The target is 30S ribosomal protein S2 from Staphylococcus aureus.

Target sequence: MAQSSGFQGLAGPRGAPDDLKKLTGVSGAIEKKFNDLGIFHYWQLAELNHDTAHQIGEEVGLPSRADGWVAQAKAMTAEAE

Starting nanobody, numbered sequentially like the target: QVQLQESGGGLVQAGGSLRLSCAASGRTSSIYAMGWFRQAPGKEREFVAAIGMRRGGTNYADSVKGRFTISRDNAKNTVYLQMNSLKPEDTAVYYCAAILRLSDGGLDTYWGQGTQVTVSS

Co-folded model of the target and the binder:
């Protein structure tokens, strides 16, 4: 898989972080785990391929939710507001 | 709750075209976006295309850009996937997905039962 639009963890948010708790099953604790992995924005989740999304899901403790999160993140990036 | 009904799948020769439909029923006012995923035998589900319900923004997987077009009928809560220049690697079960925005601001995802697309060489 090419990395031109793939997952990239950030040292901190680019501007105001997105509210990742809008994603199904994401509590404040899970959001913190995303943030610890350098994920602050929907676009970062939206660009993940399937394998990377599931790996991140395992790391935050909700692997079965990963496909849903990618779908939700893509929807959030496609529709502002 | 929302129910999704896919249709339009089938067997087609490589280079051919198919048009999938997904009609949403039930509490459709909560739908924020709709789209398509697919799952080929022995592979994991992958994203194909999505369209937003308010602004109509679209998003496509790189593997289908230029060949597939997602669109929406404003009046019918129905999305379509026009699939052109089909290749054997497009063979998969295609699932419609709806992203709902709940009253507390959270999201939820509903999946259809899937429709089989088979592209023969």
């Amino acid at each position: 898989m090419a990395q031109s639009s793939g997952f990239q963890g950030l040292a901190g948010p680019r501007g105001a972080p997105d509210d990742l708790k809008k994603l199904t099953g994401v509590s404040g604790a899970i959001e913190k785990k995303f943030n610890d992995l350098g994920i602050f924005h929907y676009w970062q989740l939206a660009e993940l391929n399937h394998d990377t999304a599931h790996q991140i899901g395992e790391e935050v403790g909700l692997p079965s939710r990963a496909d849903g999160w990618v779908a939700q993140a893509k929807a959030m990036t496609a529709e502002a507001e | 709750q929302v129910q999704l009904q896919e249709s339009g799948g089938g067997l087609v020769q490589a280079g051919g075209s198919l048009r999938l439909s997904c009609a949403a029923s039930g509490r459709t006012s909560s739908i924020y976006a709709m789209g398509w995923f697919r799952q080929a035998p022995g592979k994991e589900r992958e994203f194909v295309a999505a369209i937003g319900m308010r602004r109509g923004g679209t998003n496509y997987a790189d593997s289908v850009k230029g060949r597939f077009t997602i669109s929406r009928d404003n009046a019918k809560n129905t999305v379509y996937l026009q699939m052109n220049s089909l290749k054997p690697e497009d063979t998969a079960v295609y699932y419609c997905a709806a992203i709902l925005r709940l009253s507390d601001g959270g999201l939820d995802t509903y999946w259809g039962q899937g429709t089989q697309v088979t592209v023969s060489s």

Every structure and outcome here is a computer prediction, with nothing measured in a lab.

Does Y32V, in the binder's CDR1, reduce the predicted hold on the target? The starting design, our first template, has no reliable placement, so Tyr32 has no known partners. No, the modelled hold is about the same. The valine mutant cannot be placed either, and the template stays.

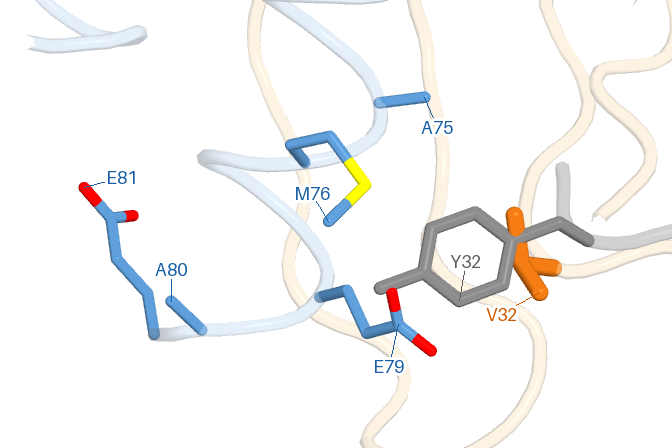
Y32V near the target's Ala75, Met76 and Glu79, with the old side chain gray, the new one orange and target residues blue. Throughout, dashed lines are the polar contacts of just the one model drawn; the text counts only contacts that most of the models share.

Is A33D, at another CDR1 position without assignable contacts, likely to harm binding? Yes, it is predicted to be harmful, and Ala33 stays. Aspartate puts a charge where there was only a methyl group, which could be costly if buried, but the docking remains too uncertain to tell.

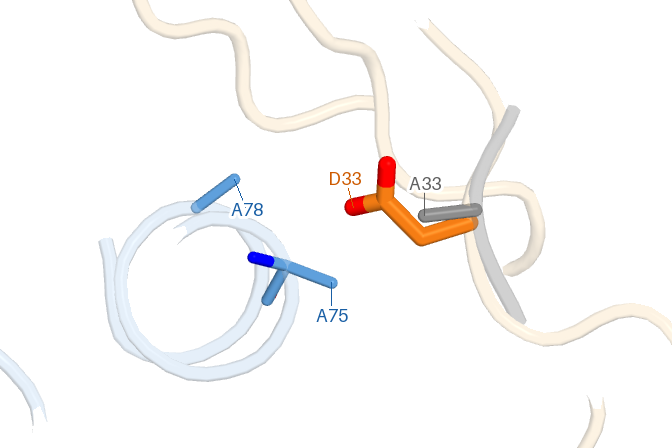
A33D beside the target's Ala75 and Ala78.

What binding outcome is expected for N59G, which removes a CDR2 side chain whose partners are unknown? Binding is likely impaired relative to the template. This mutant also lacks a dependable pose. Glycine may loosen the backbone while offering the target no surface to rest against.

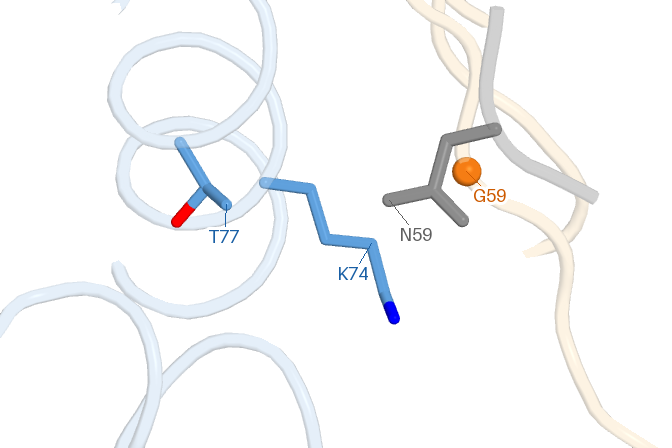
N59G with the target's Lys74 and Thr77.

True or false: would G105R boost affinity? The binder's Gly105 lies in CDR3, with no contacts that can be trusted. False; predicted affinity goes down. Arginine adds bulk and positive charge, but with the binding mode unresolved, neither can be blamed.

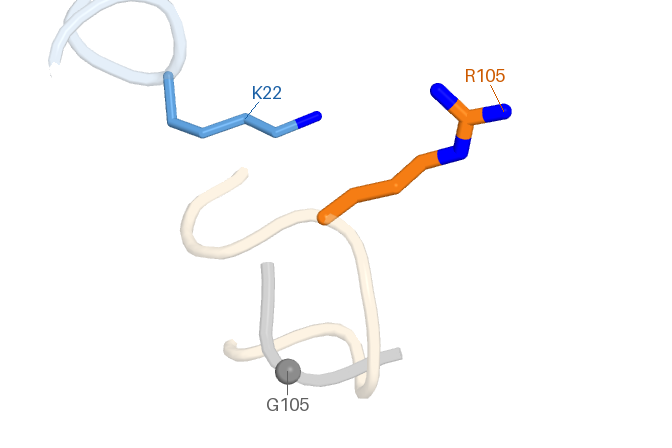
G105R near the target's Lys22, with the old binder laid onto the new pose.

What does G105S, a smaller swap at the same unplaced glycine, do to the strength of the complex? It weakens the modelled complex, whose arrangement is still uncertain. Since small and large replacements both lose, the loop may need a bend that glycine makes most easily. Gly105 stays.

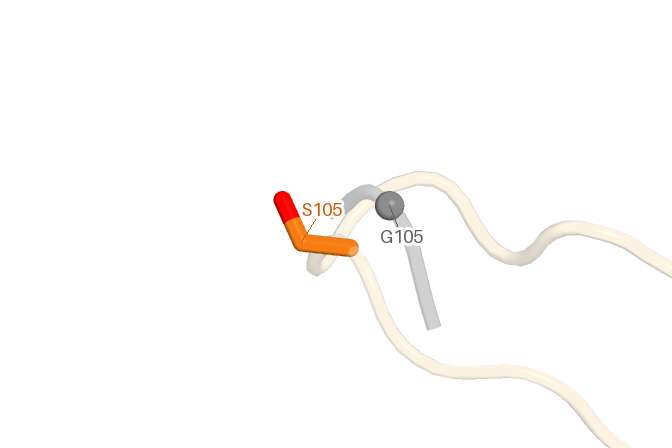
G105S, with no target residue close enough to draw.

Is N59I a good idea or a bad one for binding? The template's Asn59 still has no identifiable partner. A good idea: predicted affinity rises, and this mutant becomes the template. A credible pose emerges, with Ile59 resting against the target's Lys74 and Ala78. A branched hydrocarbon probably suits the alanine methyl and the nonpolar stem of the lysine, which polar asparagine and bare glycine would cover poorly.

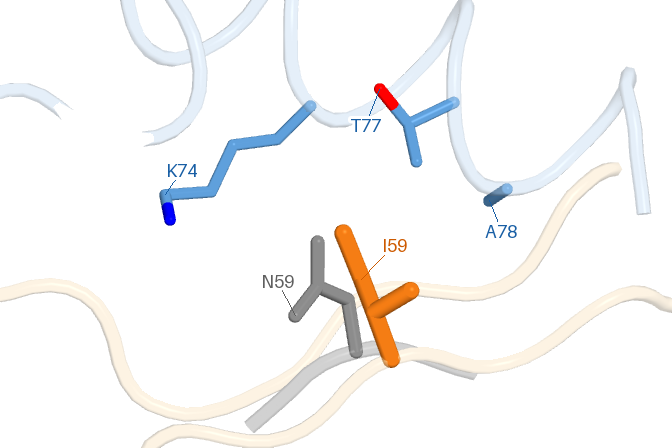
N59I beside the target's Lys74, Thr77 and Ala78.

Does R55T reduce the hold? In CDR2, the binder's Arg55 lies against the target's Glu79 and hydrogen-bonds to it through the backbone. No, the predicted hold is essentially unaffected. Thr55 preserves those contacts and adds a side-chain hydrogen bond to Glu79. The backbone may matter more here than the positive charge. With no clear gain, Arg55 stays.

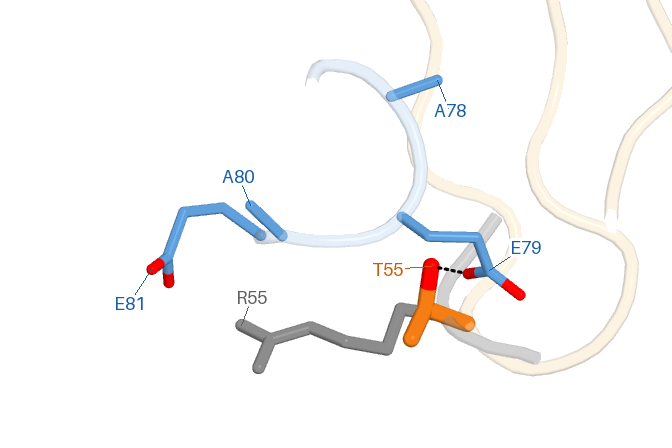
R55T with the target's Ala78, Glu79, Ala80 and Glu81.

Is G52N likely to be harmful? The binder's Gly52, also in CDR2, only grazes the target's Ala78 and Glu79. No, it is likely neutral in the model, and is not kept. Asn52 presses against Glu79, which gains a hydrogen bond from the binder's Tyr32 and a salt bridge with its Arg101. Meanwhile the backbones of binder residues Met53, Arg54 and Arg55 let go of Glu79. One way of holding the glutamate seems to be traded for another of similar worth.

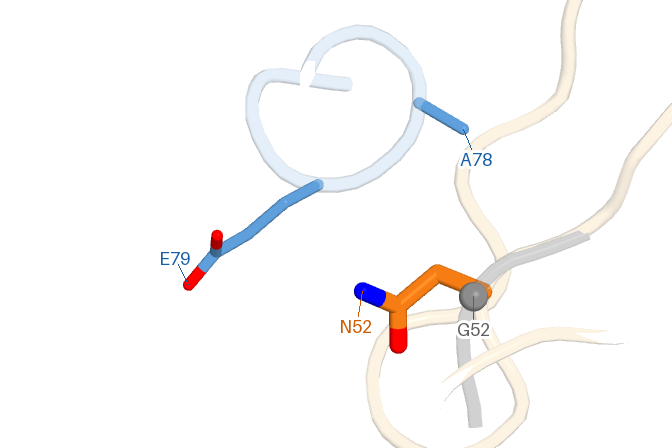
G52N beside the target's Ala78 and Glu79.

How is T109G expected to compare with the template, where Thr109 in CDR3 hydrogen-bonds to the target's Gln72? Predicted binding is severely impaired, and the mutant has no reliable pose. Glycine lacks the hydroxyl for that bond and makes the chain more flexible, and either change could unsettle the loop. Thr109 stays.

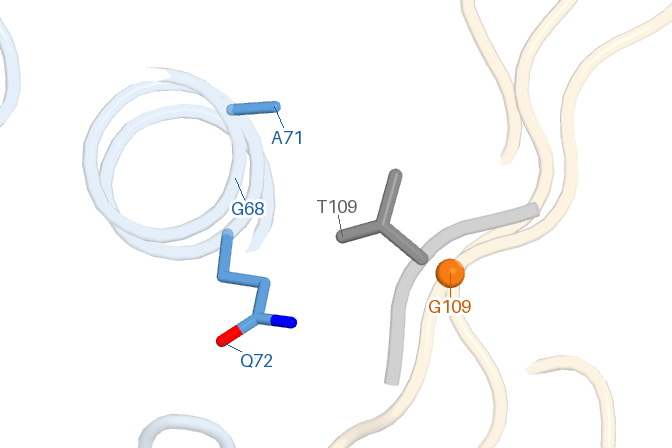
T109G with the target's Gly68, Ala71 and Gln72.

True or false: would M53F boost affinity? The binder's Met53 reaches the target through a backbone hydrogen bond to Glu79. True, computed affinity goes up, and Phe53 joins Ile59 in the template. Phenylalanine makes the same bond and nothing new, so the contacts do not explain the gain. Its rigid, nonpolar ring might help steady CDR2.

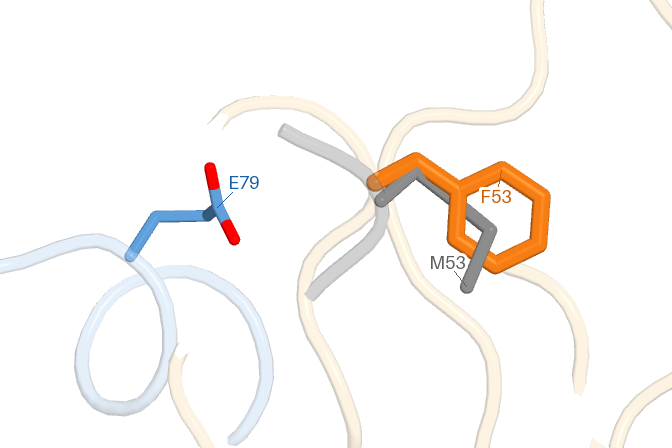
M53F near the target's Glu79.

What does L107Y do to the strength of the complex? In CDR3, Leu107 sits against the target's Gln72 and Met76, while its backbone hydrogen-bonds to Thr24 and to the backbone of Lys22. The swap greatly strengthens the modelled complex and enters the template. Tyr107 retains all these contacts and also leans on Lys22. Its broad ring probably covers more of this patch, bridging the region around Lys22 and the helix carrying Gln72 and Met76.

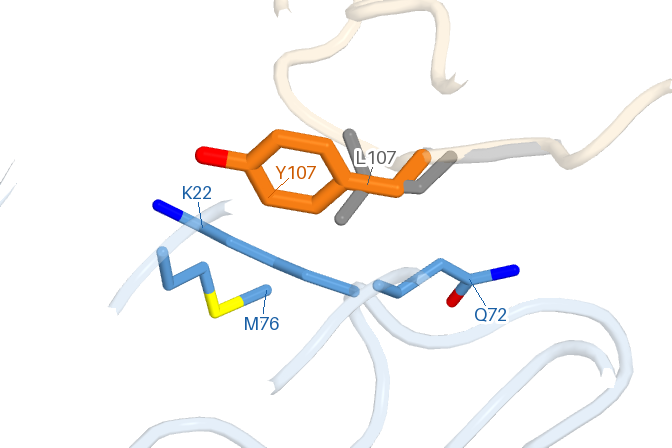
L107Y among the target's Lys22, Gln72 and Met76.

Is Y32G a good idea or a bad one, now that the binder's Tyr32 rests on the target's Ala75 and Glu79? A bad idea: predicted binding drops sharply, and the pose becomes unreliable. Removing the ring presumably leaves that stretch of helix uncovered, so Tyr32 stays. Valine made no difference earlier, but it was tried in a design with no settled interface to lose, so it does not show that a smaller residue would serve here.

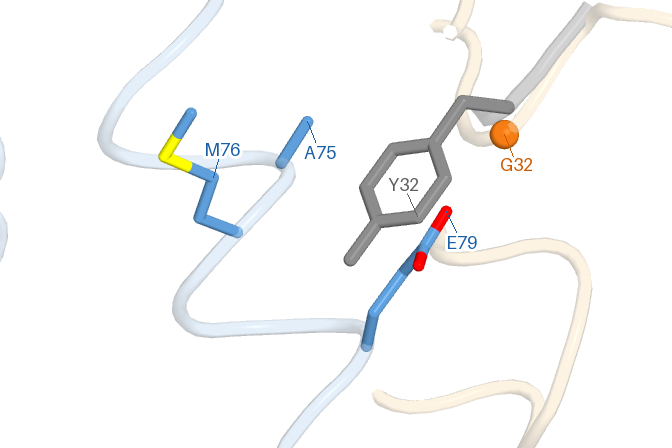
Y32G with the target's Ala75, Met76 and Glu79.

Does D108L reduce the hold, given that Asp108 in CDR3 just brushes the target's Thr24 and Gln72? Yes, the predicted hold is greatly reduced. Leu108 makes the same faint contacts, so they leave the loss unexplained. Aspartate may help shape the loop between the binder's Tyr107 and Thr109, or simply suit a water-exposed position better. It stays in the template.

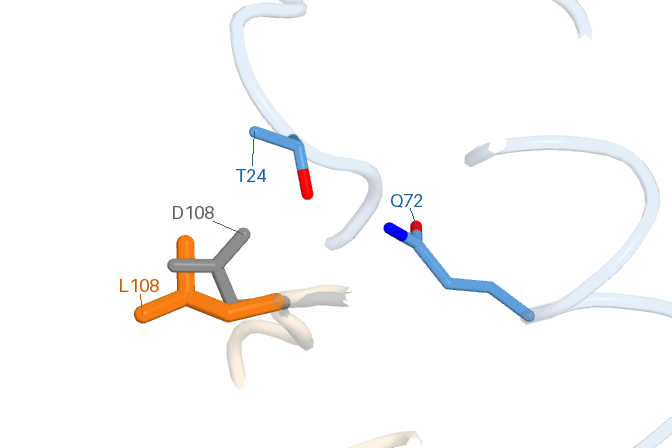
D108L near the target's Thr24 and Gln72.

Is T109G likely to harm the current template? Here the binder's Thr109 hydrogen-bonds to the target's Gln72, and also lies against Gly68 and bonds to its backbone. Yes, it is predicted to be very harmful, and the binder again cannot be placed with confidence. The gains at binder positions 53 and 107 do not make up for it, which suggests that threonine's small polar side chain is an anchor on the helix.

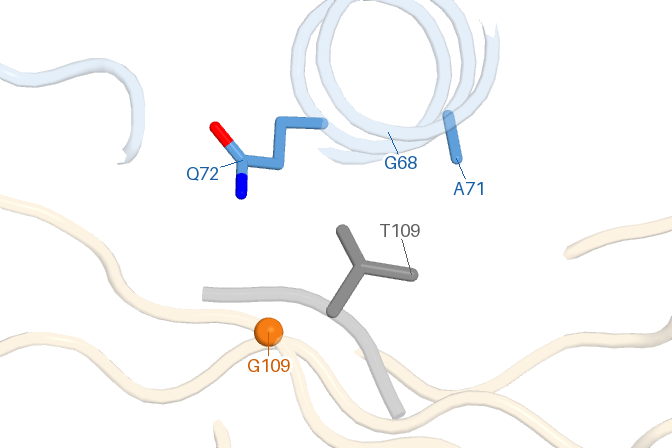
T109G in the later template, with the target's Gly68, Ala71 and Gln72.

What outcome is expected for R54M, where the binder's Arg54 offers a backbone hydrogen bond to the target's Glu79? Predicted binding is comparable to the template's, so Arg54 stays. Met54 keeps the bond and adds some contact with Glu79. As at position 55, the positive charge looks dispensable, probably because the main chain does the work.

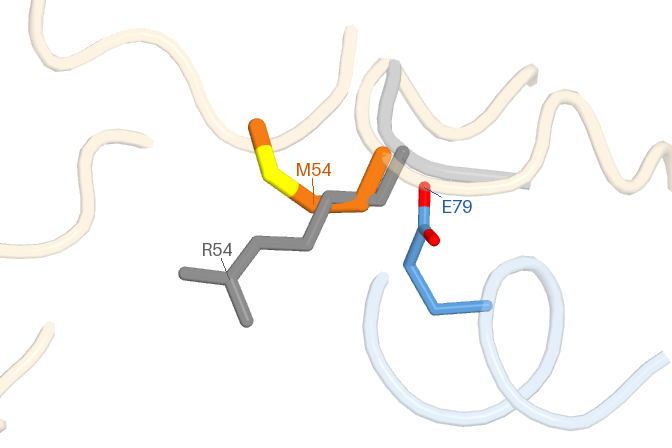
R54M beside the target's Glu79.

True or false: would F53H boost affinity? The binder's Phe53 meets the target's Glu79 through its backbone hydrogen bond. False; modelled affinity goes down, and Phe53 stays. His53 makes the same bond, so again the contacts give no explanation. With phenylalanine ahead of both methionine and histidine, the position may prefer a ring that is also nonpolar.

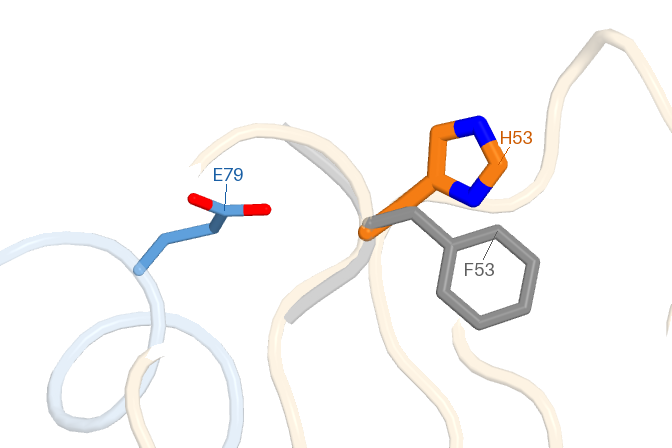
F53H near the target's Glu79.

What does Y107K do to the strength of the complex? The binder's Tyr107 lies against the target's Lys22, Gln72 and Met76, with backbone hydrogen bonds to Lys22 and Thr24. The swap weakens the predicted complex greatly and is dropped. Lys107 keeps the backbone bonds and still reaches Gln72 and Met76, but no longer rests on Lys22, and the binder's Ile59 loses touch with the target's Lys74. A slender, positive side chain probably covers the patch poorly and may be repelled by Lys22. Leucine's middle ground fits this reading: it has neither the ring nor the charge.

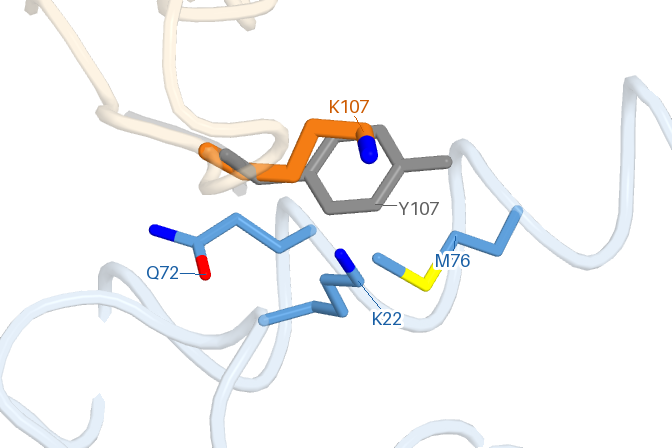
Y107K among the target's Lys22, Gln72 and Met76.

The best design overall is N59I+M53F+L107Y, which has a confidently modelled interface and is predicted to bind far better than the start.

Final sequence: QVQLQESGGGLVQAGGSLRLSCAASGRTSSIYAMGWFRQAPGKEREFVAAIGFRRGGTIYADSVKGRFTISRDNAKNTVYLQMNSLKPEDTAVYYCAAILRLSDGGYDTYWGQGTQVTVSS

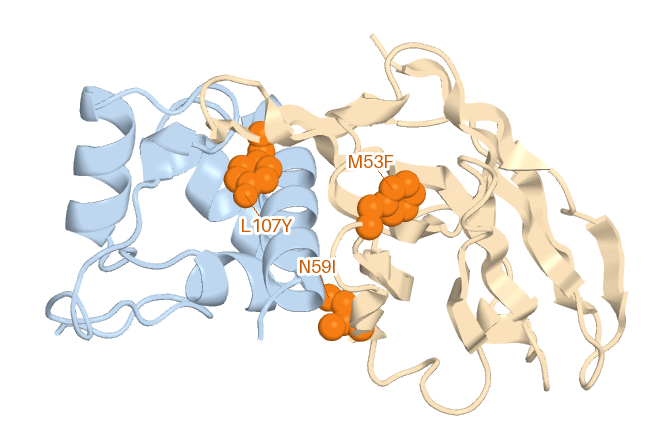
The whole final complex, with the target pale blue, the binder pale orange and the side chains that differ from the start as orange spheres.

The predictions favor a binder that covers the target's helix from Asp67 to Glu79 and reaches across to Lys22 and Thr24. They favor an aromatic ring at binder position 107 against Lys22, Gln72 and Met76, and a branched hydrophobe at 59 against Lys74, Thr77 and Ala78. The binder's Thr109 supplies hydrogen bonds to Gly68 and Gln72, and its Tyr32 covers Ala75 and Glu79. The backbone of binder residues 52 to 55 holds Glu79, with phenylalanine preferred at 53 and some freedom of side chain at 54 and 55. The binder's Phe37, Phe47, Ile99 and Trp111 add further cover along the helix, though none was varied.

The predictions argue against glycine at binder positions 32 and 109, lysine at 107, histidine at 53 and leucine in place of Asp108. With less certainty, since these were tried before any pose had settled, they also disfavor glycine at 59, arginine or serine at 105, and aspartate at 33, where alanine ends up against the target's Ala75.